User: The target is the MGS-like domain of Campylobacter jejuni PurH, a purine biosynthesis protein, and the binder is a nanobody.

Target sequence: MRALLSVSDKEGIVEFGKELENLGFEILSTGGTFKLLKENGIKVIEVSDFTKSPELFEGRVKTLHPKIHGGILHKRSDENHIKQAKENEILGIDLVCVNLYPFKKTTIMSDDFDEIIENIDIGGPAMIRSAAKNYKDVMVLC

Starting nanobody: QVQLVETGGGLVQPGGSLRLSCAASGFISRTLLSGWARQVPGKGLEWVSRISFGDDLTYQDSVKGRFTISRDNAKSTVYLQMNSLKPEDTAVYYCAKITVRGLRITPLWGQGTQVTVSS

Structure prediction before any mutation:
Amino acid sequence: MRALLSVSDKEGIVEFGKELENLGFEILSTGGTFKLLKENGIKVIEVSDFTKSPELFEGRVKTLHPKIHGGILHKRSDENHIKQAKENEILGIDLVCVNLYPFKKTTIMSDDFDEIIENIDIGGPAMIRSAAKNYKDVMVLC
Amino acid sequence: QVQLVETGGGLVQPGGSLRLSCAASGFISRTLLSGWARQVPGKGLEWVSRISFGDDLTYQDSVKGRFTISRDNAKSTVYLQMNSLKPEDTAVYYCAKITVRGLRITPLWGQGTQVTVSS
């Protein structure tokens, strides 16, 4: 059983991560969520270690990877999908916990257009969309 | 209050079979994990088998190949098919459903059903 935790609002995430660990979940995370979970003694795997791909382009590409989205999107009831996942070393992700950074709040707090653009979140919404598309097999928490 | 109710326990000879059922008395949403735990006399509670939301199945090593967990989502029911039963399988079997609301995990437990494997 595998959970991906990536949240901008950290409230309650440490307690949640501890309960998931106690249930036997393998926890994937990145960025500030990873650091917070690790600092609180939770066994957590960094996304770049899970994908065996570095975080690229100053974090613009970290969760946009076949091992993340394939882990979310493959249908567990489809024998051909299961075969493809095995052949490509794609491990299932059962739970996606993502809350989105409020882009509007960033635009209010910053006058720098380049800073505003860099705060457009791509990975979070993509993971939510993937989990929603495969709602029968993947639980999404926002 | 939603309650879990186990059925299908009883007395069976070694090598026999039983099928346990666990049904909820009402609506349960967002169940992350369902499963069966057992309490063997003189021992603590131990997980026997679990099924995740995405059909990830786990089994205790001592029951692999003999026990099969399954579920029917339309009925909110979890099953444990127990084959090739041994005296060591004698225990009270509890159904559990691990519910999630926000970031709060809340386990629901049944009352338990006795399984006795004896000649």

What is the site like?

Reply: It combines a helical patch, including target Phe16, Glu19 and Leu23, with hydrophobic strand residues such as Met139 and Leu141 and loops carrying Asp94 and Asp137. Numbering is sequential along each chain, not by an antibody scheme. All structures and binding effects here are computed predictions, not measurements.

User: Taking the starting nanobody as the baseline, is Leu103 to Phe in CDR3 an upgrade?

Reply: No, it's a predicted sideways move. Leucine touches target Gly12, Ile13 and Phe16. The ring leaves Gly12 and reaches further residues, including Val7, Cys97 and Leu141, but binder Leu32 loses contacts, perhaps offsetting that.

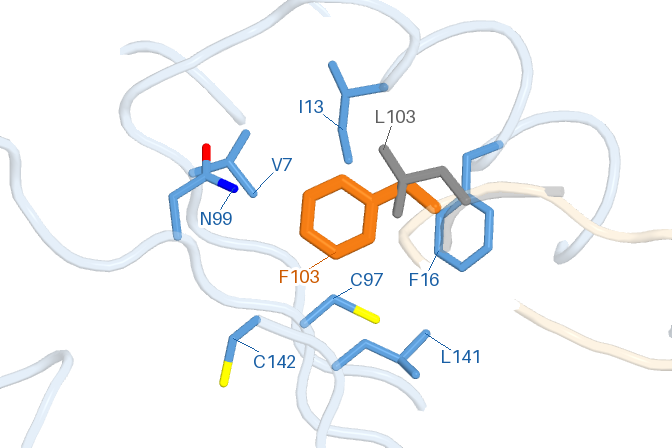
Leu103 to Phe, with the old side chain gray, the new one orange and target residues, including Phe16, Cys97 and Leu141, blue. Only one of the repeated predictions is pictured each time, with dashes for its possible hydrogen bonds; the description keeps to bonds found in a majority of the models.

User: Is pairing Arg30 to Trp in CDR1 with Leu103 to Trp likely to gain or lose affinity?

Reply: It is predicted to lose affinity. Trp30 lies against target Met139 and Leu141 but lacks arginine's hydrogen bond to the Val140 backbone. Trp103 trades target Gly12 and Ile13 for Val7, Cys97 and Leu141. This round cannot separate their effects.

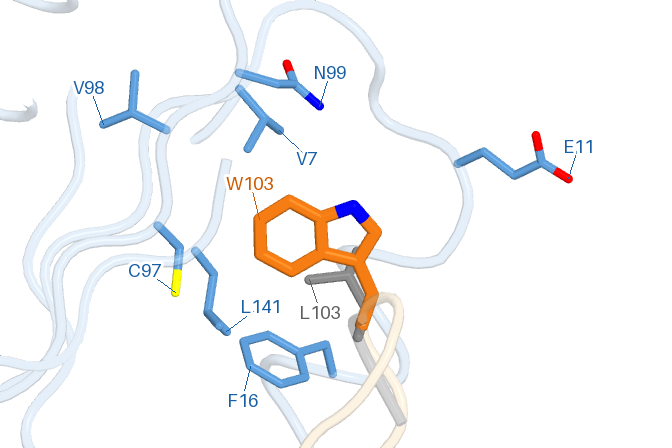
Leu103 to Trp among target Val7, Phe16, Cys97 and Leu141.

User: Does Arg50 to Leu in CDR2 weaken the interaction?

Reply: No, modelled binding is essentially unaffected. A hydrogen bond to the backbone of target Leu23 gives way to packing against that residue, possibly an even exchange.

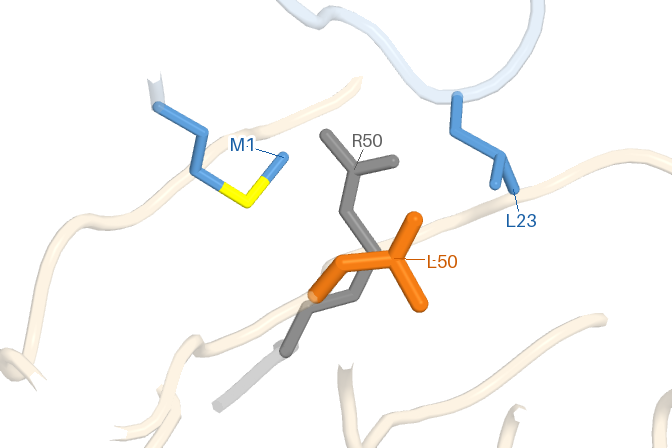
Arg50 to Leu beside target Met1 and Leu23.

User: Does Ile98 to Leu in CDR3 outperform the baseline?

Reply: No, they are predicted to perform alike. Both isomers rest against target Leu23, so the position of the branch seems unimportant here.

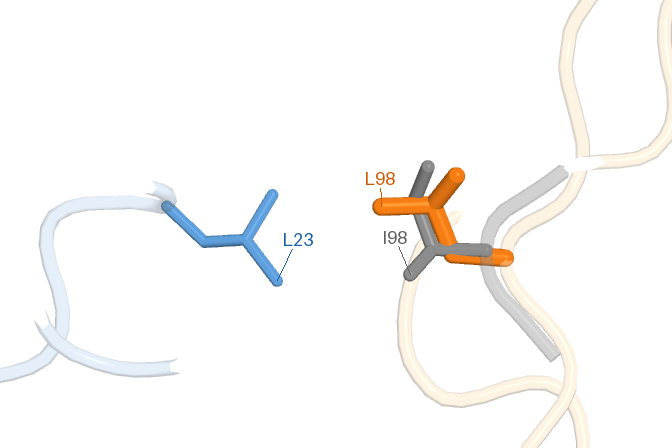
Ile98 to Leu beside target Leu23.

User: Is Ile98 to Val an upgrade?

Reply: No, it's computed as a sideways move. Valine is a carbon smaller but still reaches target Leu23. The starting design remains the baseline.

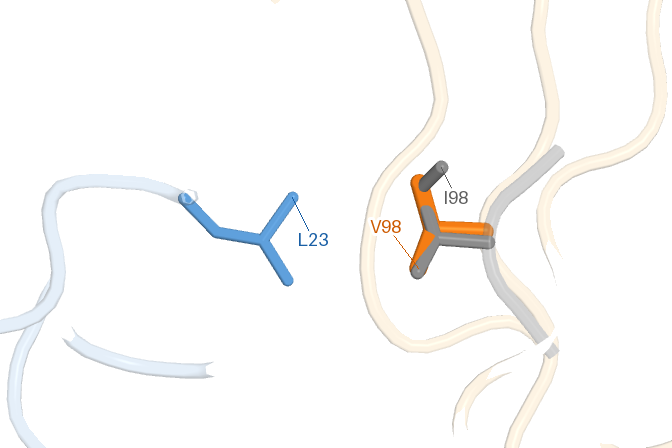
Ile98 to Val beside target Leu23.

User: Should Ile105 to Leu in CDR3 gain or lose affinity?

Reply: It is expected to gain affinity, and it becomes the baseline. Leucine keeps target Phe16, Glu19 and Leu20 while losing Leu23, and the backbone of binder Gly54 gains a hydrogen bond to target Asp94. Branching farther from the backbone may fit this helical surface better.

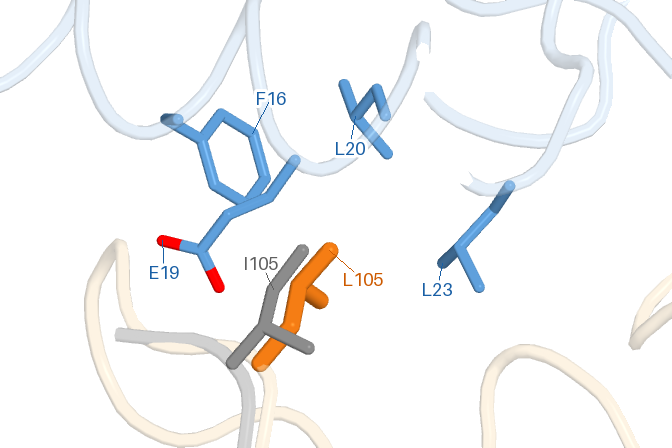
Ile105 to Leu near target Phe16, Glu19, Leu20 and Leu23.

User: Does Leu105 to Tyr weaken the interaction?

Reply: Yes, predicted binding is far weaker. Leucine nestles against target Phe16, Glu19 and Leu20, whereas the tyrosine variant cannot be placed reliably, leaving no contacts to compare. The large, hydroxyl-tipped ring may simply not fit. Leu105 stays.

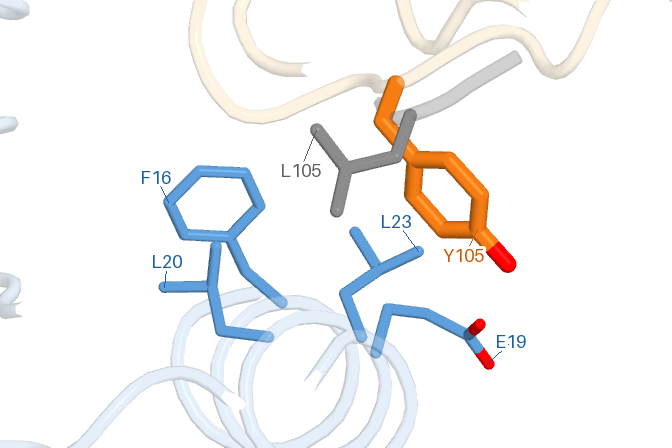
Leu105 to Tyr with target Phe16, Glu19, Leu20 and Leu23.

User: Does Gly102 to Ser in CDR3 outperform the baseline?

Reply: No, their computed binding is similar. Glycine only grazes target Leu141 and serine finds no lasting partner, suggesting that its hydroxyl has little to do here.

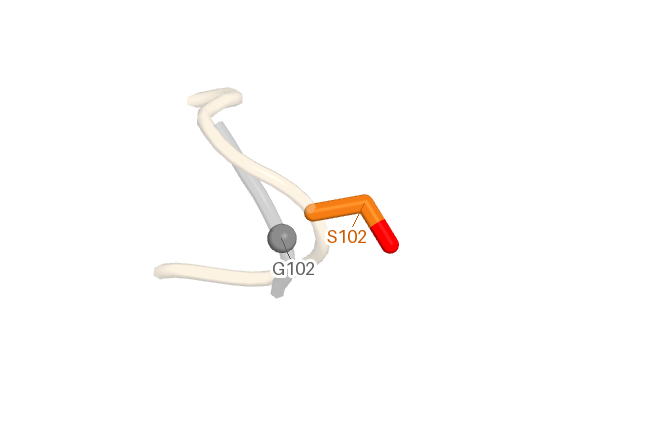
Gly102 to Ser, with no target residue close enough to draw.

User: Is Phe53 to Ile in CDR2 an upgrade?

Reply: Yes, it's a predicted upgrade, and it joins Leu105 in the baseline. Isoleucine keeps target Asp137, Val138 and Met139, exchanging Lys136 for Asp94. Next door, binder Gly54 gains a backbone-to-backbone hydrogen bond with target Asp137, so the smaller side chain may let the loop settle closer.

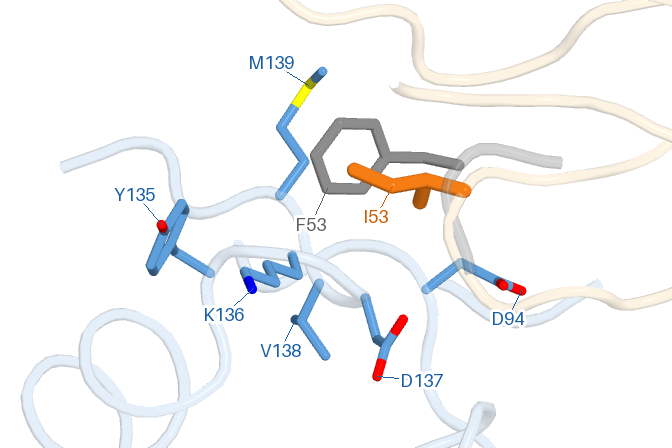
Phe53 to Ile near target Asp94 and the stretch from Tyr135 to Met139.

User: Would Ile28 to Leu with Arg30 to Pro, both in CDR1, gain or lose affinity?

Reply: Likely neither; predicted affinity holds. Neither residue at binder position 28 engages the target consistently. Arg30 in this baseline touches target Tyr135 and hydrogen-bonds to its backbone, while proline merely brushes Met139. Neither replacement is kept.

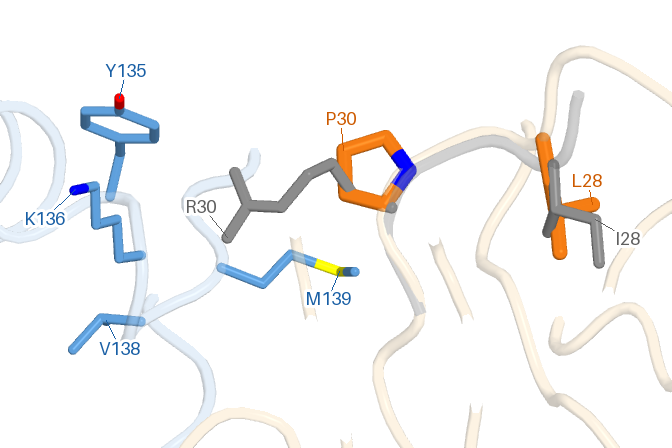
Arg30 to Pro and Ile28 to Leu, with target Tyr135, Lys136, Val138 and Met139.

User: Does Arg30 to Pro alone weaken the interaction?

Reply: No, the modelled interaction is about as strong. The bond to target Tyr135 disappears again, while binder Arg71 gains a salt bridge with target Asp137. The lost bond may be dispensable or compensated for.

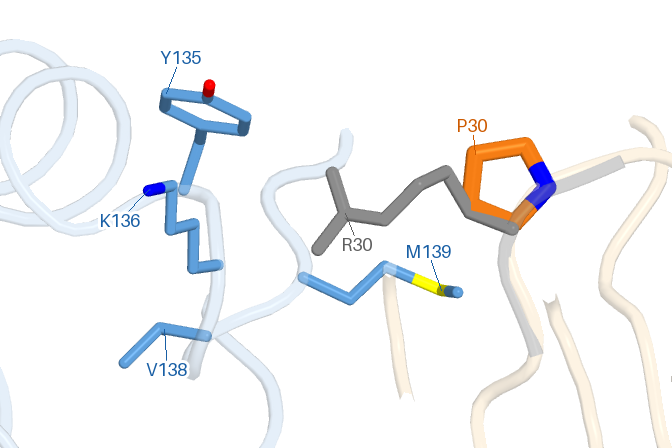
Arg30 to Pro near target Tyr135 and Met139.

User: Does Thr31 to Pro in CDR1, with Asp55 to Ser in CDR2, outperform the baseline?

Reply: Yes, slightly, by prediction, and both carry forward. Before and after, binder residue 31 skims target Met139 and residue 55 lies against target Arg76, so the contacts don't explain the gain. Proline might stiffen its loop, and serine removes a negative charge near acidic target loops, but neither can be credited alone.

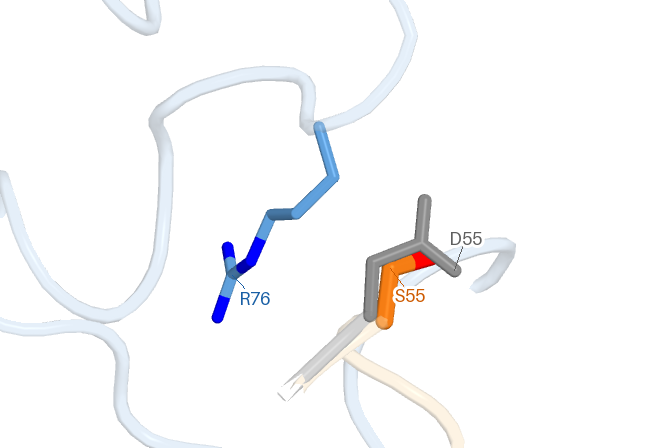
Asp55 to Ser beside target Arg76.

User: Is Ile53 to Arg with Ile98 to Tyr an upgrade?

Reply: No, this round is a predicted sideways move. Arg53 leaves target Asp94, adds Val138 and hydrogen-bonds to the Tyr135 backbone. Tyr98 meets target Leu23 as isoleucine does. Opposing effects could be hidden in the pair, and neither is kept.

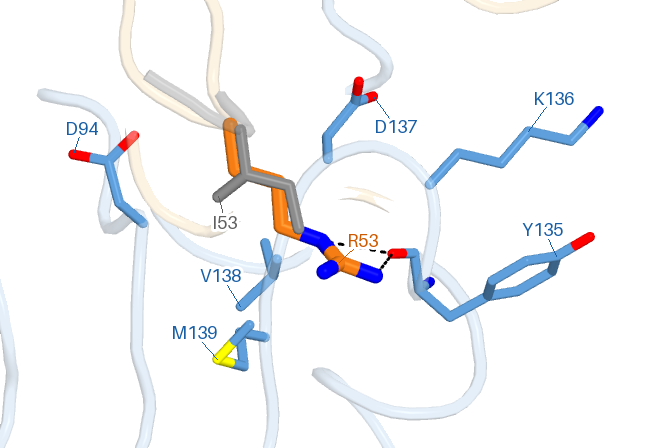
Ile53 to Arg near target Asp94, Tyr135, Asp137 and Met139.

User: Is Arg30 to Tyr likely to gain or lose affinity?

Reply: Affinity is expected to hold. Arginine now hydrogen-bonds to the backbones of target Tyr135 and Lys136. Tyrosine leans on the same residues instead, which apparently serves about as well.

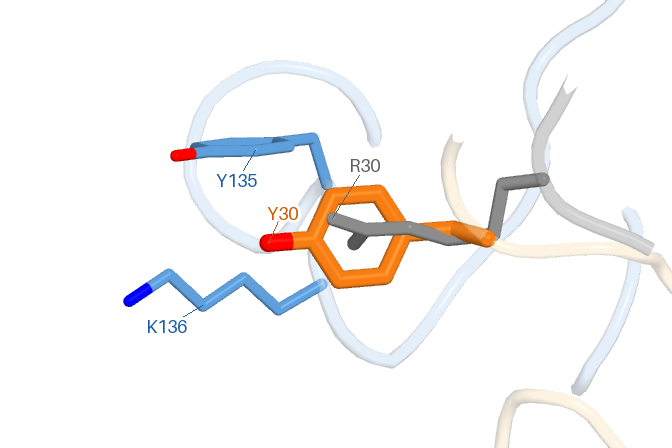
Arg30 to Tyr beside target Tyr135 and Lys136.

User: Does Val100 to Trp in CDR3 weaken the interaction?

Reply: Yes, it weakens predicted binding. Valine touches target Phe16, Met139 and Leu141. Tryptophan loses Phe16, and binder Ile98 and Arg104 lose their packing against the target helix, suggesting that the bulky ring displaces CDR3.

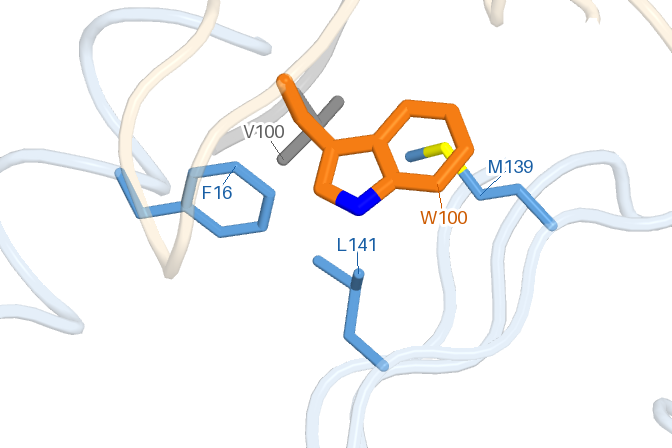
Val100 to Trp near target Phe16, Met139 and Leu141.

User: Does Leu103 to His outperform the baseline?

Reply: No, it is predicted to underperform. Histidine keeps target Phe16, adds Cys97 and hydrogen-bonds to the Glu11 backbone, but binder Arg104 loses its salt bridge to target Glu19. Since phenylalanine is tolerated in the starting design, polarity in this greasy spot may matter more than having a ring.

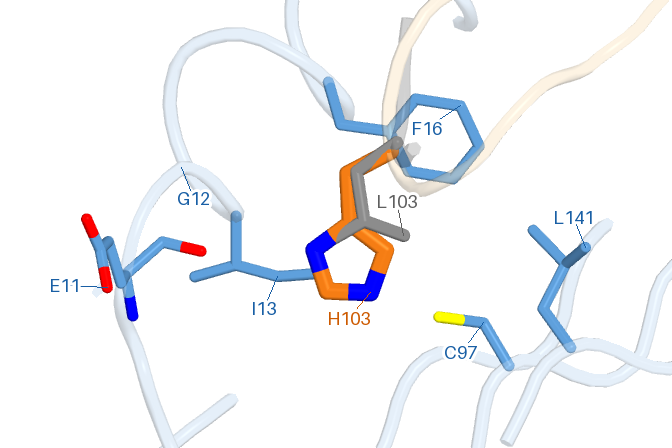
Leu103 to His near target Glu11, Phe16 and Cys97.

User: Is Arg50 to Ile an upgrade?

Reply: No, computed binding stays about level. Isoleucine gives up the hydrogen bond to target Leu23 and touches Met1. Binder Arg104 loses its salt bridge here too, but new packing, including binder Trp47 against target Leu23, may compensate.

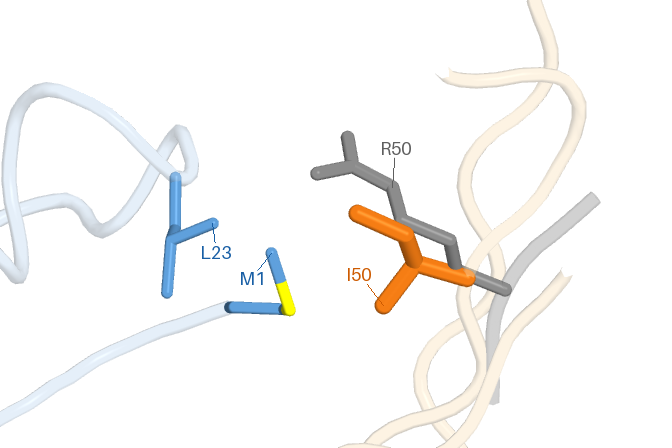
Arg50 to Ile beside target Met1 and Leu23.

User: Which design comes out best overall?

Reply: The one carrying Ile105 to Leu, Phe53 to Ile, Thr31 to Pro and Asp55 to Ser. It is predicted to bind far better than the start, with a confidently modelled interface.

Final nanobody: QVQLVETGGGLVQPGGSLRLSCAASGFISRPLLSGWARQVPGKGLEWVSRISIGSDLTYQDSVKGRFTISRDNAKSTVYLQMNSLKPEDTAVYYCAKITVRGLRLTPLWGQGTQVTVSS

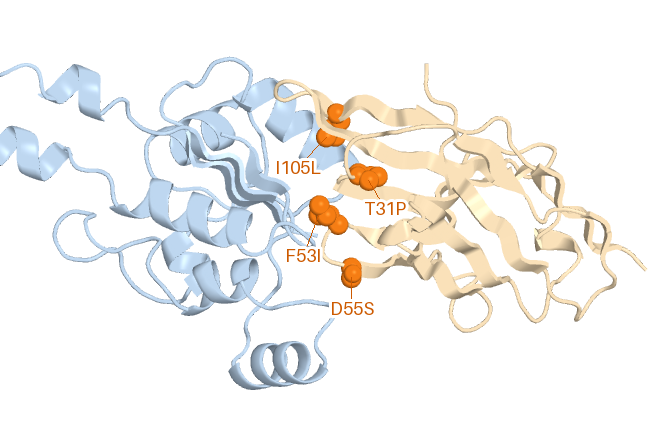
The whole final complex, with the target pale blue, the binder pale orange and side chains that differ from the start as orange spheres.

User: What does this target want from a binder?

Reply: The predictions favor modestly sized aliphatic side chains. In CDR3, Leu105 covers the target helix from Phe16 to Leu23, Val100 spans target Phe16, Met139 and Leu141, and Leu103 adds nonpolar contact with Phe16. Alongside them, binder Arg104 pairs with target Glu19.

In CDR2, they favor isoleucine over phenylalanine at 53, with the Gly54 backbone bonding to target Asp94 and Asp137. In CDR1, the unchanged Leu32 and Leu33 supply further hydrophobic packing. Binder Pro31 and Ser55 help slightly as a pair, while positions 30, 50 and 98 accept several side chains without clear gain.

The predictions disfavor tyrosine at 105 most strongly, and also tryptophan at 100, histidine at 103 and paired tryptophans at 30 and 103. Around target Phe16, a well-fitting nonpolar shape appears to matter more than added bulk or an extra hydrogen bond.